The target is an alpha/beta-type small acid-soluble spore protein from Thermoactinomyces mirandus, or possibly one domain of it. The binding site is mostly helical, with a glycine-rich stretch, exposed hydrophobic side chains and flanking charges.

Target sequence: MVQLSRSQEKRNELNQLKKLIISEVTGRHIQYPEDVSMEVAKQLNIPLKKTGNGDIRATDAGKIGGFIGGHMVKELVRMAQDELARER

Starting 85-residue minibinder: MSKKEKILKKLEVVVEALEKAKTNEEAFDKILEMLKQLKKYVNKENRKEVKELEKIIKKKKEKGGFAEEYLEKVAELLEKIIKEE

Backbone model:
């Protein structure tokens, strides 16, 4: 089958949305979704290498994930609120 | 105010509190609060999915997992629910 499954398509869409949101929030150009964590680490001044990150602290990894996920949820809520306002 | 507008305002308050969370436990509690609010709003099919995610997250909280690990899953579920409404 040449088509992605529905779940895979949704995950890809979410990844692109993540890239867009984080690019906007940070003001950084992020070309690929897999680069988001590195750019967020830069934003938070957390030393993160493309390889060899086995010595980063668990709290620092949590800060990166929390920044990403928190902004995603916040933006989804805002977008839905804006859509409802336009419908009225 | 519509039902959808009410739930979105409630979620906005919880998301703001989540951004201010200082501990992993606070973050877990706010994520679980978001799911609790969603459960009240959604249809039966989506409520089952929200309950399953809530159960997983509660178990991870008990085992000392990191709350932020689940935020992308929560965002995915939220996007689905908003789209279907």
């Amino acid at each position: 089958m040449v088509q992605l499954s529905r779940s895979q398509e949704k995950r890809n869409e979410l990844n692109q949305l993540k890239k867009l949101i984080i690019s906007e929030v940070t003001g950084r150009h992020i070309q690929y979704p897999e680069d988001v964590s590195m750019e967020v680490a830069k934003q938070l001044n957390i030393p993160l290498k493309k390889t060899g990150n086995g010595d980063i602290r668990a709290t620092d990894a949590g800060k990166i994930g929390g920044f990403i996920g928190g902004h995603m949820v916040k933006e989804l809520v805002r977008m839905a609120q804006d859509e409802l306002a336009r419908e009225r | 105010m519509s039902k959808k507008e009410k739930i979105l305002k409630k979620l906005e308050v919880v998301v703001e509190a989540l951004e201010k969370a200082k501990t992993n436990e606070e973050a877990f509690d706010k994520i679980l609060e978001m799911l609790k609010q969603l459960k009240k709003y959604v249809n039966k099919e989506n409520r089952k999915e929200v309950k399953e995610l809530e159960k997983i997250i509660k178990k991870k909280k008990e085992k000392g997992g990191f709350a932020e690990e689940y935020l992308e899953k929560v965002a995915e579920l939220l996007e689905k629910i908003i789209k279907e409404e």

Every structure and every change in binding described here is computed, not measured. Each design mutates the parent, meaning the best binder so far, and is compared with it.

Q: What does p.Glu12Ser/p.Ile82Phe do to complex formation?

A: Complex formation is predicted to be essentially unaffected, so the parent stays. In binder helix 1, Glu12 hydrogen-bonds to target Gln81, whereas the shorter serine only grazes it and Val77. In helix 4, Ile82 rests against target Ala80, and the larger phenylalanine also reaches Val77. The loss and gain may cancel, or neither may matter much.

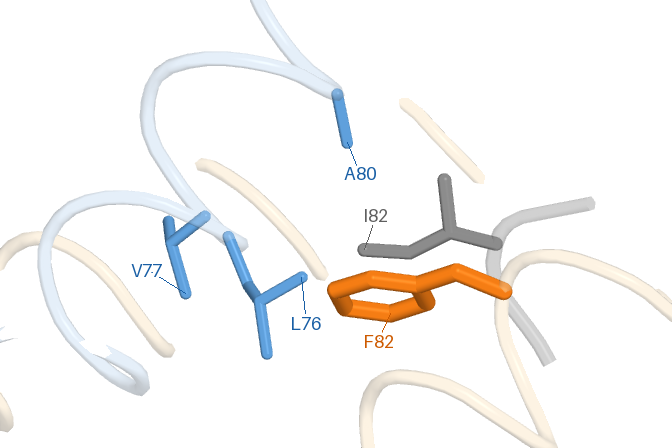
Binder p.Ile82Phe beside target Leu76, Val77 and Ala80, with the old side chain gray, the new one orange and target residues blue. These views use one predicted model apiece and draw its polar contacts as dashes; the text goes by what most predictions agree on, which may be fewer bonds.

Q: How does p.Leu71Ile/p.Ala75Arg affect the bound state?

A: The modelled bound state is greatly destabilised. In the parent's helix 4, Leu71 lies over target Gly66 and Gly69, and Ala75 meets target Met72. The mutant cannot be placed reliably. Isoleucine branches close to the backbone and arginine is long and charged, so either could spoil a close fit.

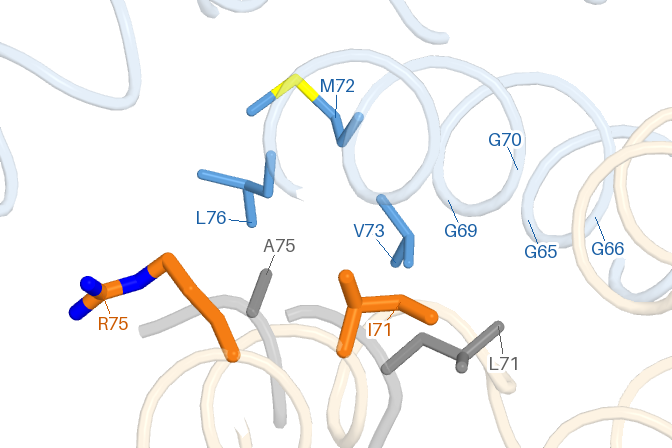
Binder p.Leu71Ile/p.Ala75Arg near target Gly66, Gly69 and Met72.

Q: Does p.Glu19Gly/p.Glu72Leu make a better or a worse binder?

A: A worse one, by prediction, with no dependable bound arrangement. The parent's Glu19, in helix 1, forms a salt bridge with target Lys74, and its Glu72, in helix 4, forms one with target Lys18. Neither replacement can pair with lysine, and glycine also tends to loosen a helix. Their separate costs are unknown.

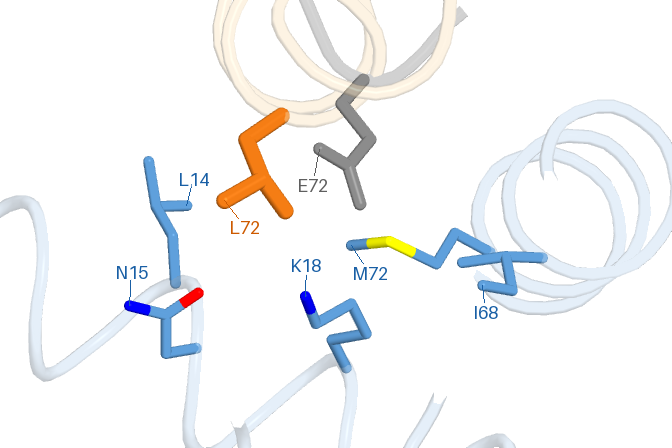
Binder p.Glu72Leu near target Leu14, Lys18 and Met72.

Q: If the parent acquires p.Glu79Lys/p.Ile82Val, which way does binding move?

A: Downward, the prediction suggests, and the mutant's position is uncertain. In helix 4 of the parent, Glu79 pairs with target Lys10 and leans on Leu76, while Ile82 covers target Ala80. Lysine could turn attraction into repulsion, and valine offers less hydrophobic surface. Either or both may be responsible.

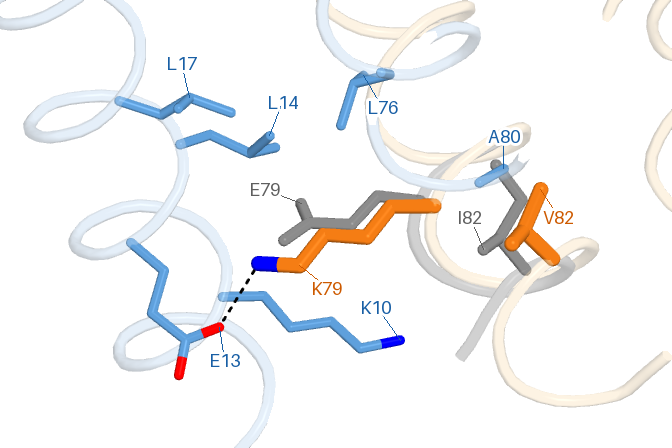
Binder p.Glu79Lys/p.Ile82Val near target Lys10, Leu76 and Ala80.

Q: After p.Leu8Val, does the binder hold the target more or less avidly?

A: Less avidly, according to the prediction. Leu8, in binder helix 1, nestles among target Val77, Ala80 and Gln81. The valine variant yields no trustworthy complex. Valine is still hydrophobic but is shorter and less suited to helices, which suggests that reach and shape matter here.

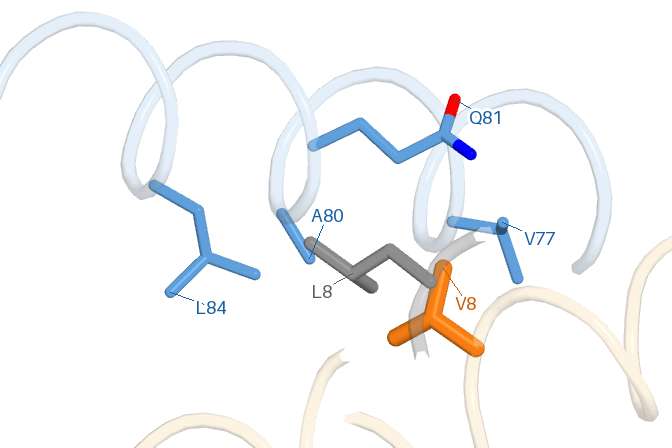
Binder p.Leu8Val near target Val77, Ala80, Gln81 and Leu84.

Q: Is the p.Ala75Arg variant predicted to be the better binder?

A: No, it is predicted to be far worse, and its placement is unreliable. This mutation is therefore enough for a large loss without p.Leu71Ile. The parent's Ala75 brings just a methyl group from helix 4 against target Met72, so arginine probably finds neither room nor a suitable environment for its charge.

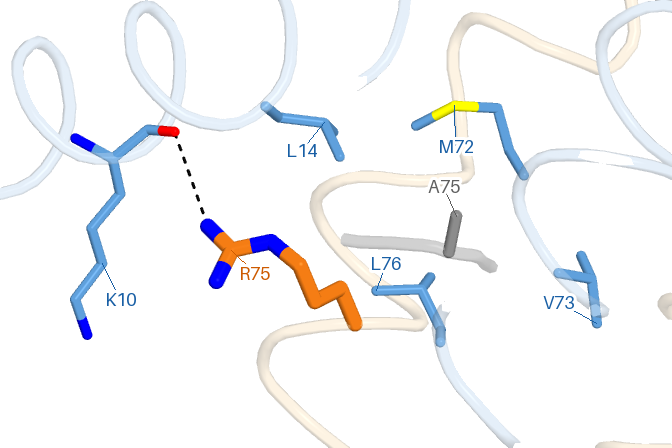
Binder p.Ala75Arg near target Leu14, Met72 and Leu76.

Q: What should p.Phe66Val mean for complex formation?

A: Little change is predicted, and the parent is retained. Phe66, in a binder loop, touches target Ala58, while valine makes no lasting contact. The binder also loses the hydrogen bond from Glu12 to target Gln81, and its Glu68 and Leu71 leave target Gly66. These contacts appear dispensable in this parent.

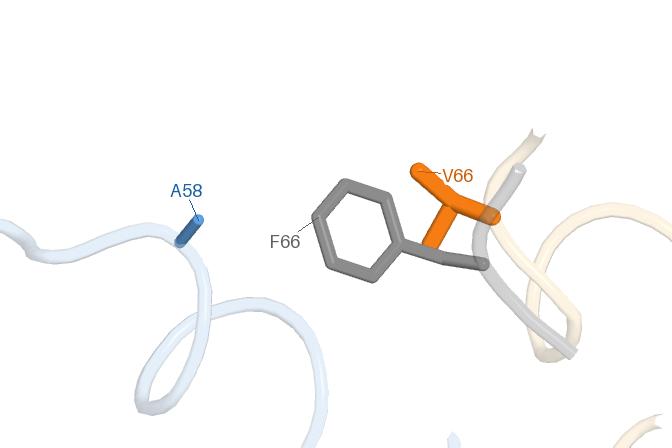
Binder p.Phe66Val near target Ala58.

Q: How would you characterise the bound state with p.Glu79Asp?

A: Its computed stability is about the same, so the mutation is not kept. The shorter acid in helix 4 loses the salt bridge to target Lys10, keeps Leu76 and adds Leu14. Binder Leu11 gains target Val77, while binder Lys4 leaves target Leu84. The bridge itself seems expendable, at least with the negative charge preserved.

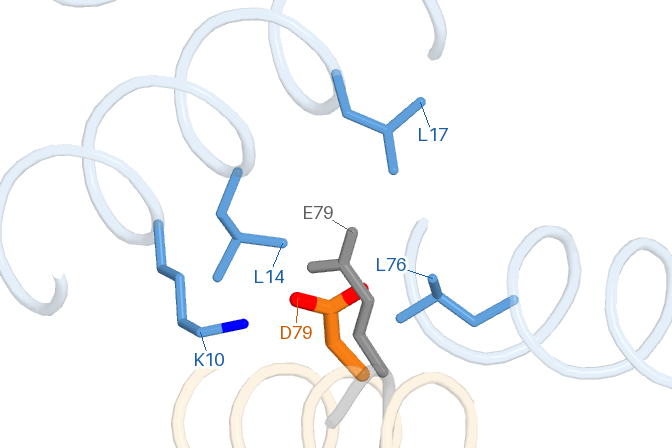
Binder p.Glu79Asp near target Lys10, Leu14 and Leu76.

Q: Would p.Val15Ala turn this into a better or a worse binder?

A: A far better binder is predicted, and it becomes the parent. Like valine, alanine in helix 1 contacts target Val73 and Lys74, but the binder shifts and its Leu18 settles onto target Gly66, Gly69 and Gly70. Glycines leave the backbone exposed, and a smaller residue at binder position 15 plausibly allows a closer approach to that flat surface. The gain comes even though binder Glu12 loses its hydrogen bond to target Gln81, and binder Glu68 and Leu71 leave target Gly66.

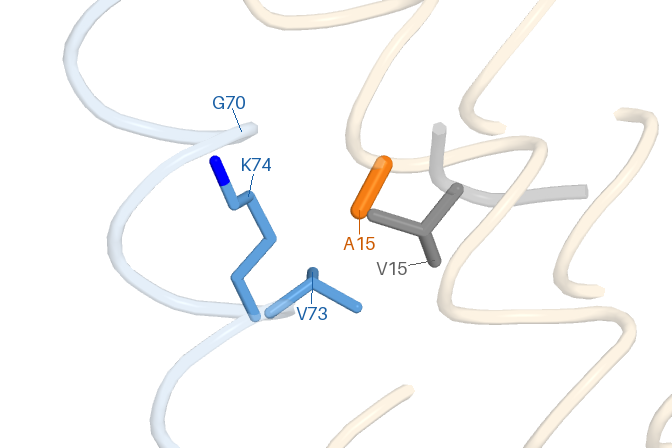
Binder p.Val15Ala beside target Gly70, Val73 and Lys74.

Q: Suppose this parent takes on p.Met34Leu: where does binding go?

A: Predicted binding stays flat, and methionine remains. Both hydrophobic side chains reach from binder helix 2 to target Val73. Elsewhere contacts are traded: binder Glu68 gains a hydrogen bond to target Ser37, for example, while binder Phe66 leaves target Ser37 and Ile64. Leucine appears to be an equivalent filler.

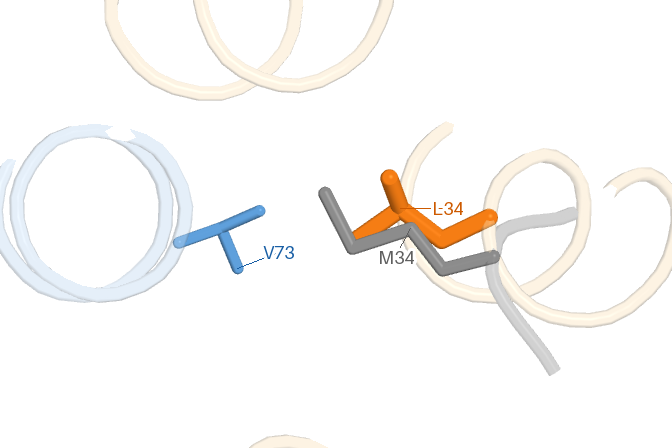
Binder p.Met34Leu beside target Val73.

Q: With p.Glu68Pro/p.Glu79Phe, is the target bound more or less avidly?

A: Less avidly, in the prediction. In the binder's loop, Glu68 lies against target Ile68, whereas proline meets Gly65. In helix 4, phenylalanine gives up the salt bridge to target Lys10 and touches Glu13 and Leu76. Binder Glu76 gains a bridge to target Arg11, apparently without compensating. A stiffer loop or the removal of negative charge could explain the decline.

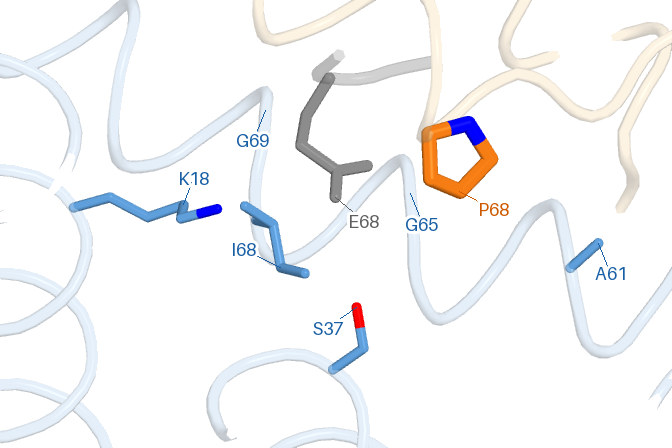
Binder p.Glu68Pro near target Ser37, Gly65 and Ile68.

Q: Does p.Ala21Gln give the better predicted binder?

A: No, the prediction is worse. Whether alanine or the longer, polar glutamine, this binder loop residue only brushes target Gly62 and Lys63. Binder Phe66 loses target Ser37, but that also happens with p.Met34Leu at no evident cost. The contacts do not explain this result.

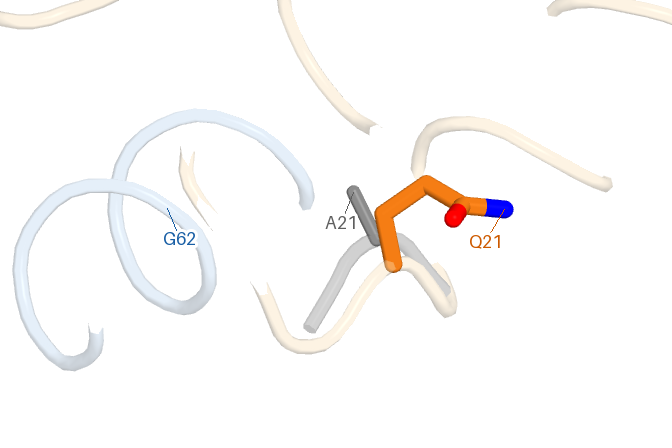
Binder p.Ala21Gln near target Gly62.

Q: How does complex formation respond to p.Leu18Lys/p.Glu72His?

A: It is predicted to be strongly disfavoured, and no credible arrangement emerges. The parent's Leu18, in helix 1, covers target Gly66, Gly69 and Gly70, where lysine would risk burying a charge. Its Glu72, in helix 4, now lies against target Lys10, Arg11 and Leu14 and forms a salt bridge with Arg11, which histidine cannot replace. Both mutations could contribute.

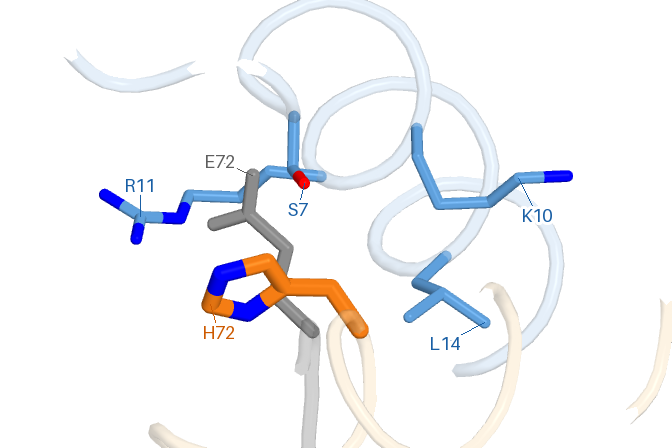
Binder p.Glu72His near target Ser7, Lys10, Arg11 and Leu14.

Q: What is the impact of p.Lys83Tyr on the bound state?

A: The modelled bound state is about as stable as before, so the parent stands. Near the end of helix 4, Lys83 skims target Glu83, and tyrosine lies more fully against it. Binder Ala15 and Glu19 gain target Gly70, while binder Leu71 leaves target Val73. More contact at this edge seems to buy little.

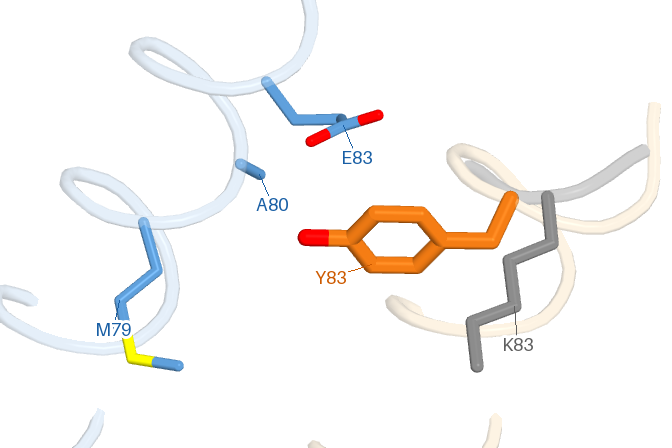
Binder p.Lys83Tyr near target Met79, Ala80 and Glu83.

Q: Is the binder better or worse with p.Leu11Val/p.Ala75Gly?

A: Neither: it is predicted to be comparable, and is not carried forward. In helix 1, Leu11 lightly touches target Val73 and Val77, while valine sits firmly against Val77. In helix 4, glycine gives up alanine's contact with target Leu14 and just grazes Leu76. Binder Glu68 gains a salt bridge to target Lys18. Shrinking position 75 seems tolerable, at least in this combination.

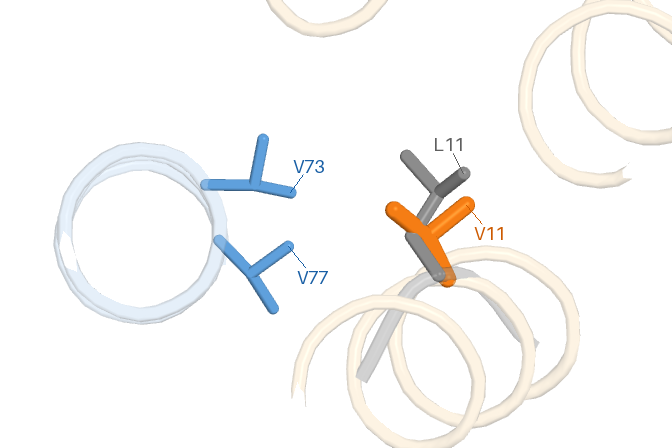
Binder p.Leu11Val beside target Val73 and Val77.

Q: Were the parent to acquire p.Glu12Lys/p.Met34Ile, which direction would binding take?

A: Upward, by prediction, and this design becomes the parent. In helix 1, Glu12 only grazes target Val77 and Gln81, and lysine is equally loose beside Lys74 and Val77. In helix 2, isoleucine keeps methionine's contact with target Val73. The clearer change is at binder Glu19, which gains a backbone-to-backbone hydrogen bond with target Gly66 and contacts with Gly70 and Lys74. Helix 1 may be better seated, though neither mutation can be credited alone.

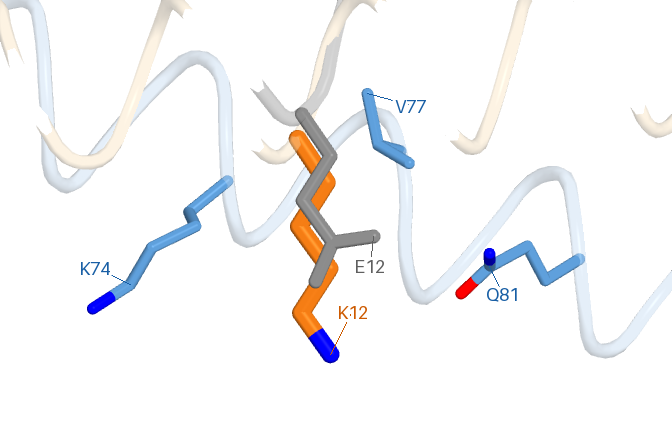
Binder p.Glu12Lys near target Lys74, Val77 and Gln81.

Q: Is binding more or less avid after p.Lys9Ala/p.Ala75Gln?

A: It is predicted to be much less avid. In helix 1, Lys9 has no consistent partner, and alanine scarcely reaches target Gln81. In helix 4, Ala75 fits against target Leu14 and Leu76, whereas glutamine meets Met72 instead, and binder Glu19 slips off target Lys74. Given the arginine result, crowding at position 75 is the likelier cause, although glutamine is not tested alone.

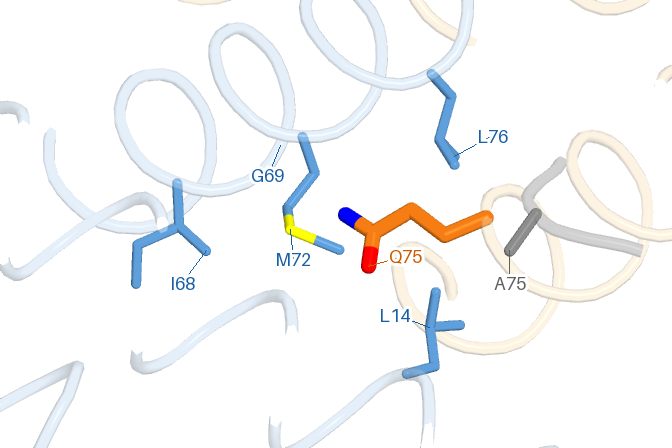
Binder p.Ala75Gln near target Leu14, Met72 and Leu76, with the old binder laid onto the new pose.

Q: Does the p.Leu8Asn variant come out as the better binder?

A: No, it is predicted to be far worse, with no convincing bound position. The parent's Leu8 still extends from helix 1 to target Val77, Ala80 and Gln81. Asparagine is shorter and polar, a poor match for that largely hydrophobic patch. Together with the valine result, this suggests that both size and nonpolar character count.

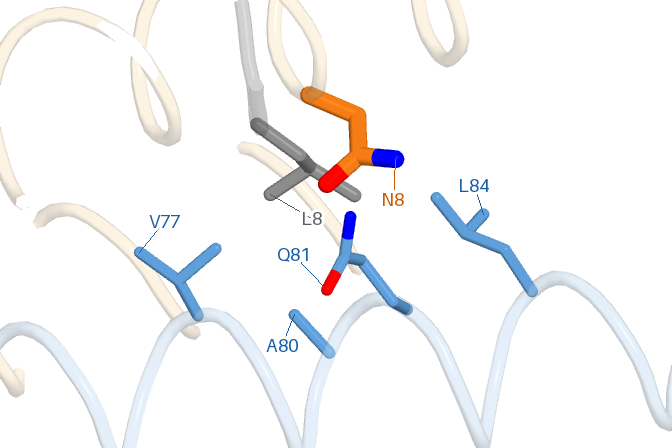
Binder p.Leu8Asn near target Val77, Ala80, Gln81 and Leu84.

The best design overall carries p.Glu12Lys/p.Val15Ala/p.Met34Ile. It is predicted to bind far better than the starting binder, with a confidently modelled interface.

Its sequence is: MSKKEKILKKLKVVAEALEKAKTNEEAFDKILEILKQLKKYVNKENRKEVKELEKIIKKKKEKGGFAEEYLEKVAELLEKIIKEE

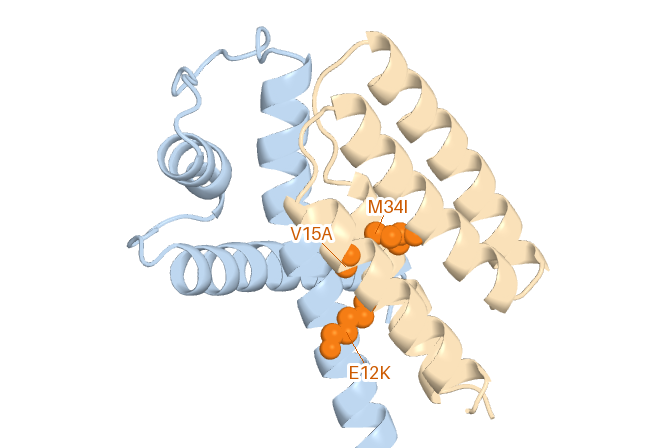
The final complex, with the target pale blue, the binder pale orange and side chains that differ from the start as orange spheres.

The predictions favour a binder whose helices 1 and 4 lie close against this target. The best-supported choices are leucine at binder position 8, against target Val77, Ala80 and Gln81; alanine at 15, against target Gly70, Val73 and Lys74; and a small residue at 75, beside target Leu14 and Leu76. The favoured models also lay binder Leu18 across the target's glycines and put a hydrophobic residue at binder position 34 against target Val73.

Around this core, they favour acids facing the target's positive charges: binder Glu19 with target Lys74, binder Glu72 with target Arg11, and glutamate or aspartate at binder position 79 near target Lys10. The evidence for these acids is less direct, since they are only removed in paired mutations. Binder positions 66 and 83 appear more forgiving.

The predictions argue against shorter or polar residues at binder position 8, long side chains at 75, valine's extra bulk at 15 and glutamine at 21. More tentatively, they discourage placing a charge over the target's glycines or stripping away the binder's interface acids.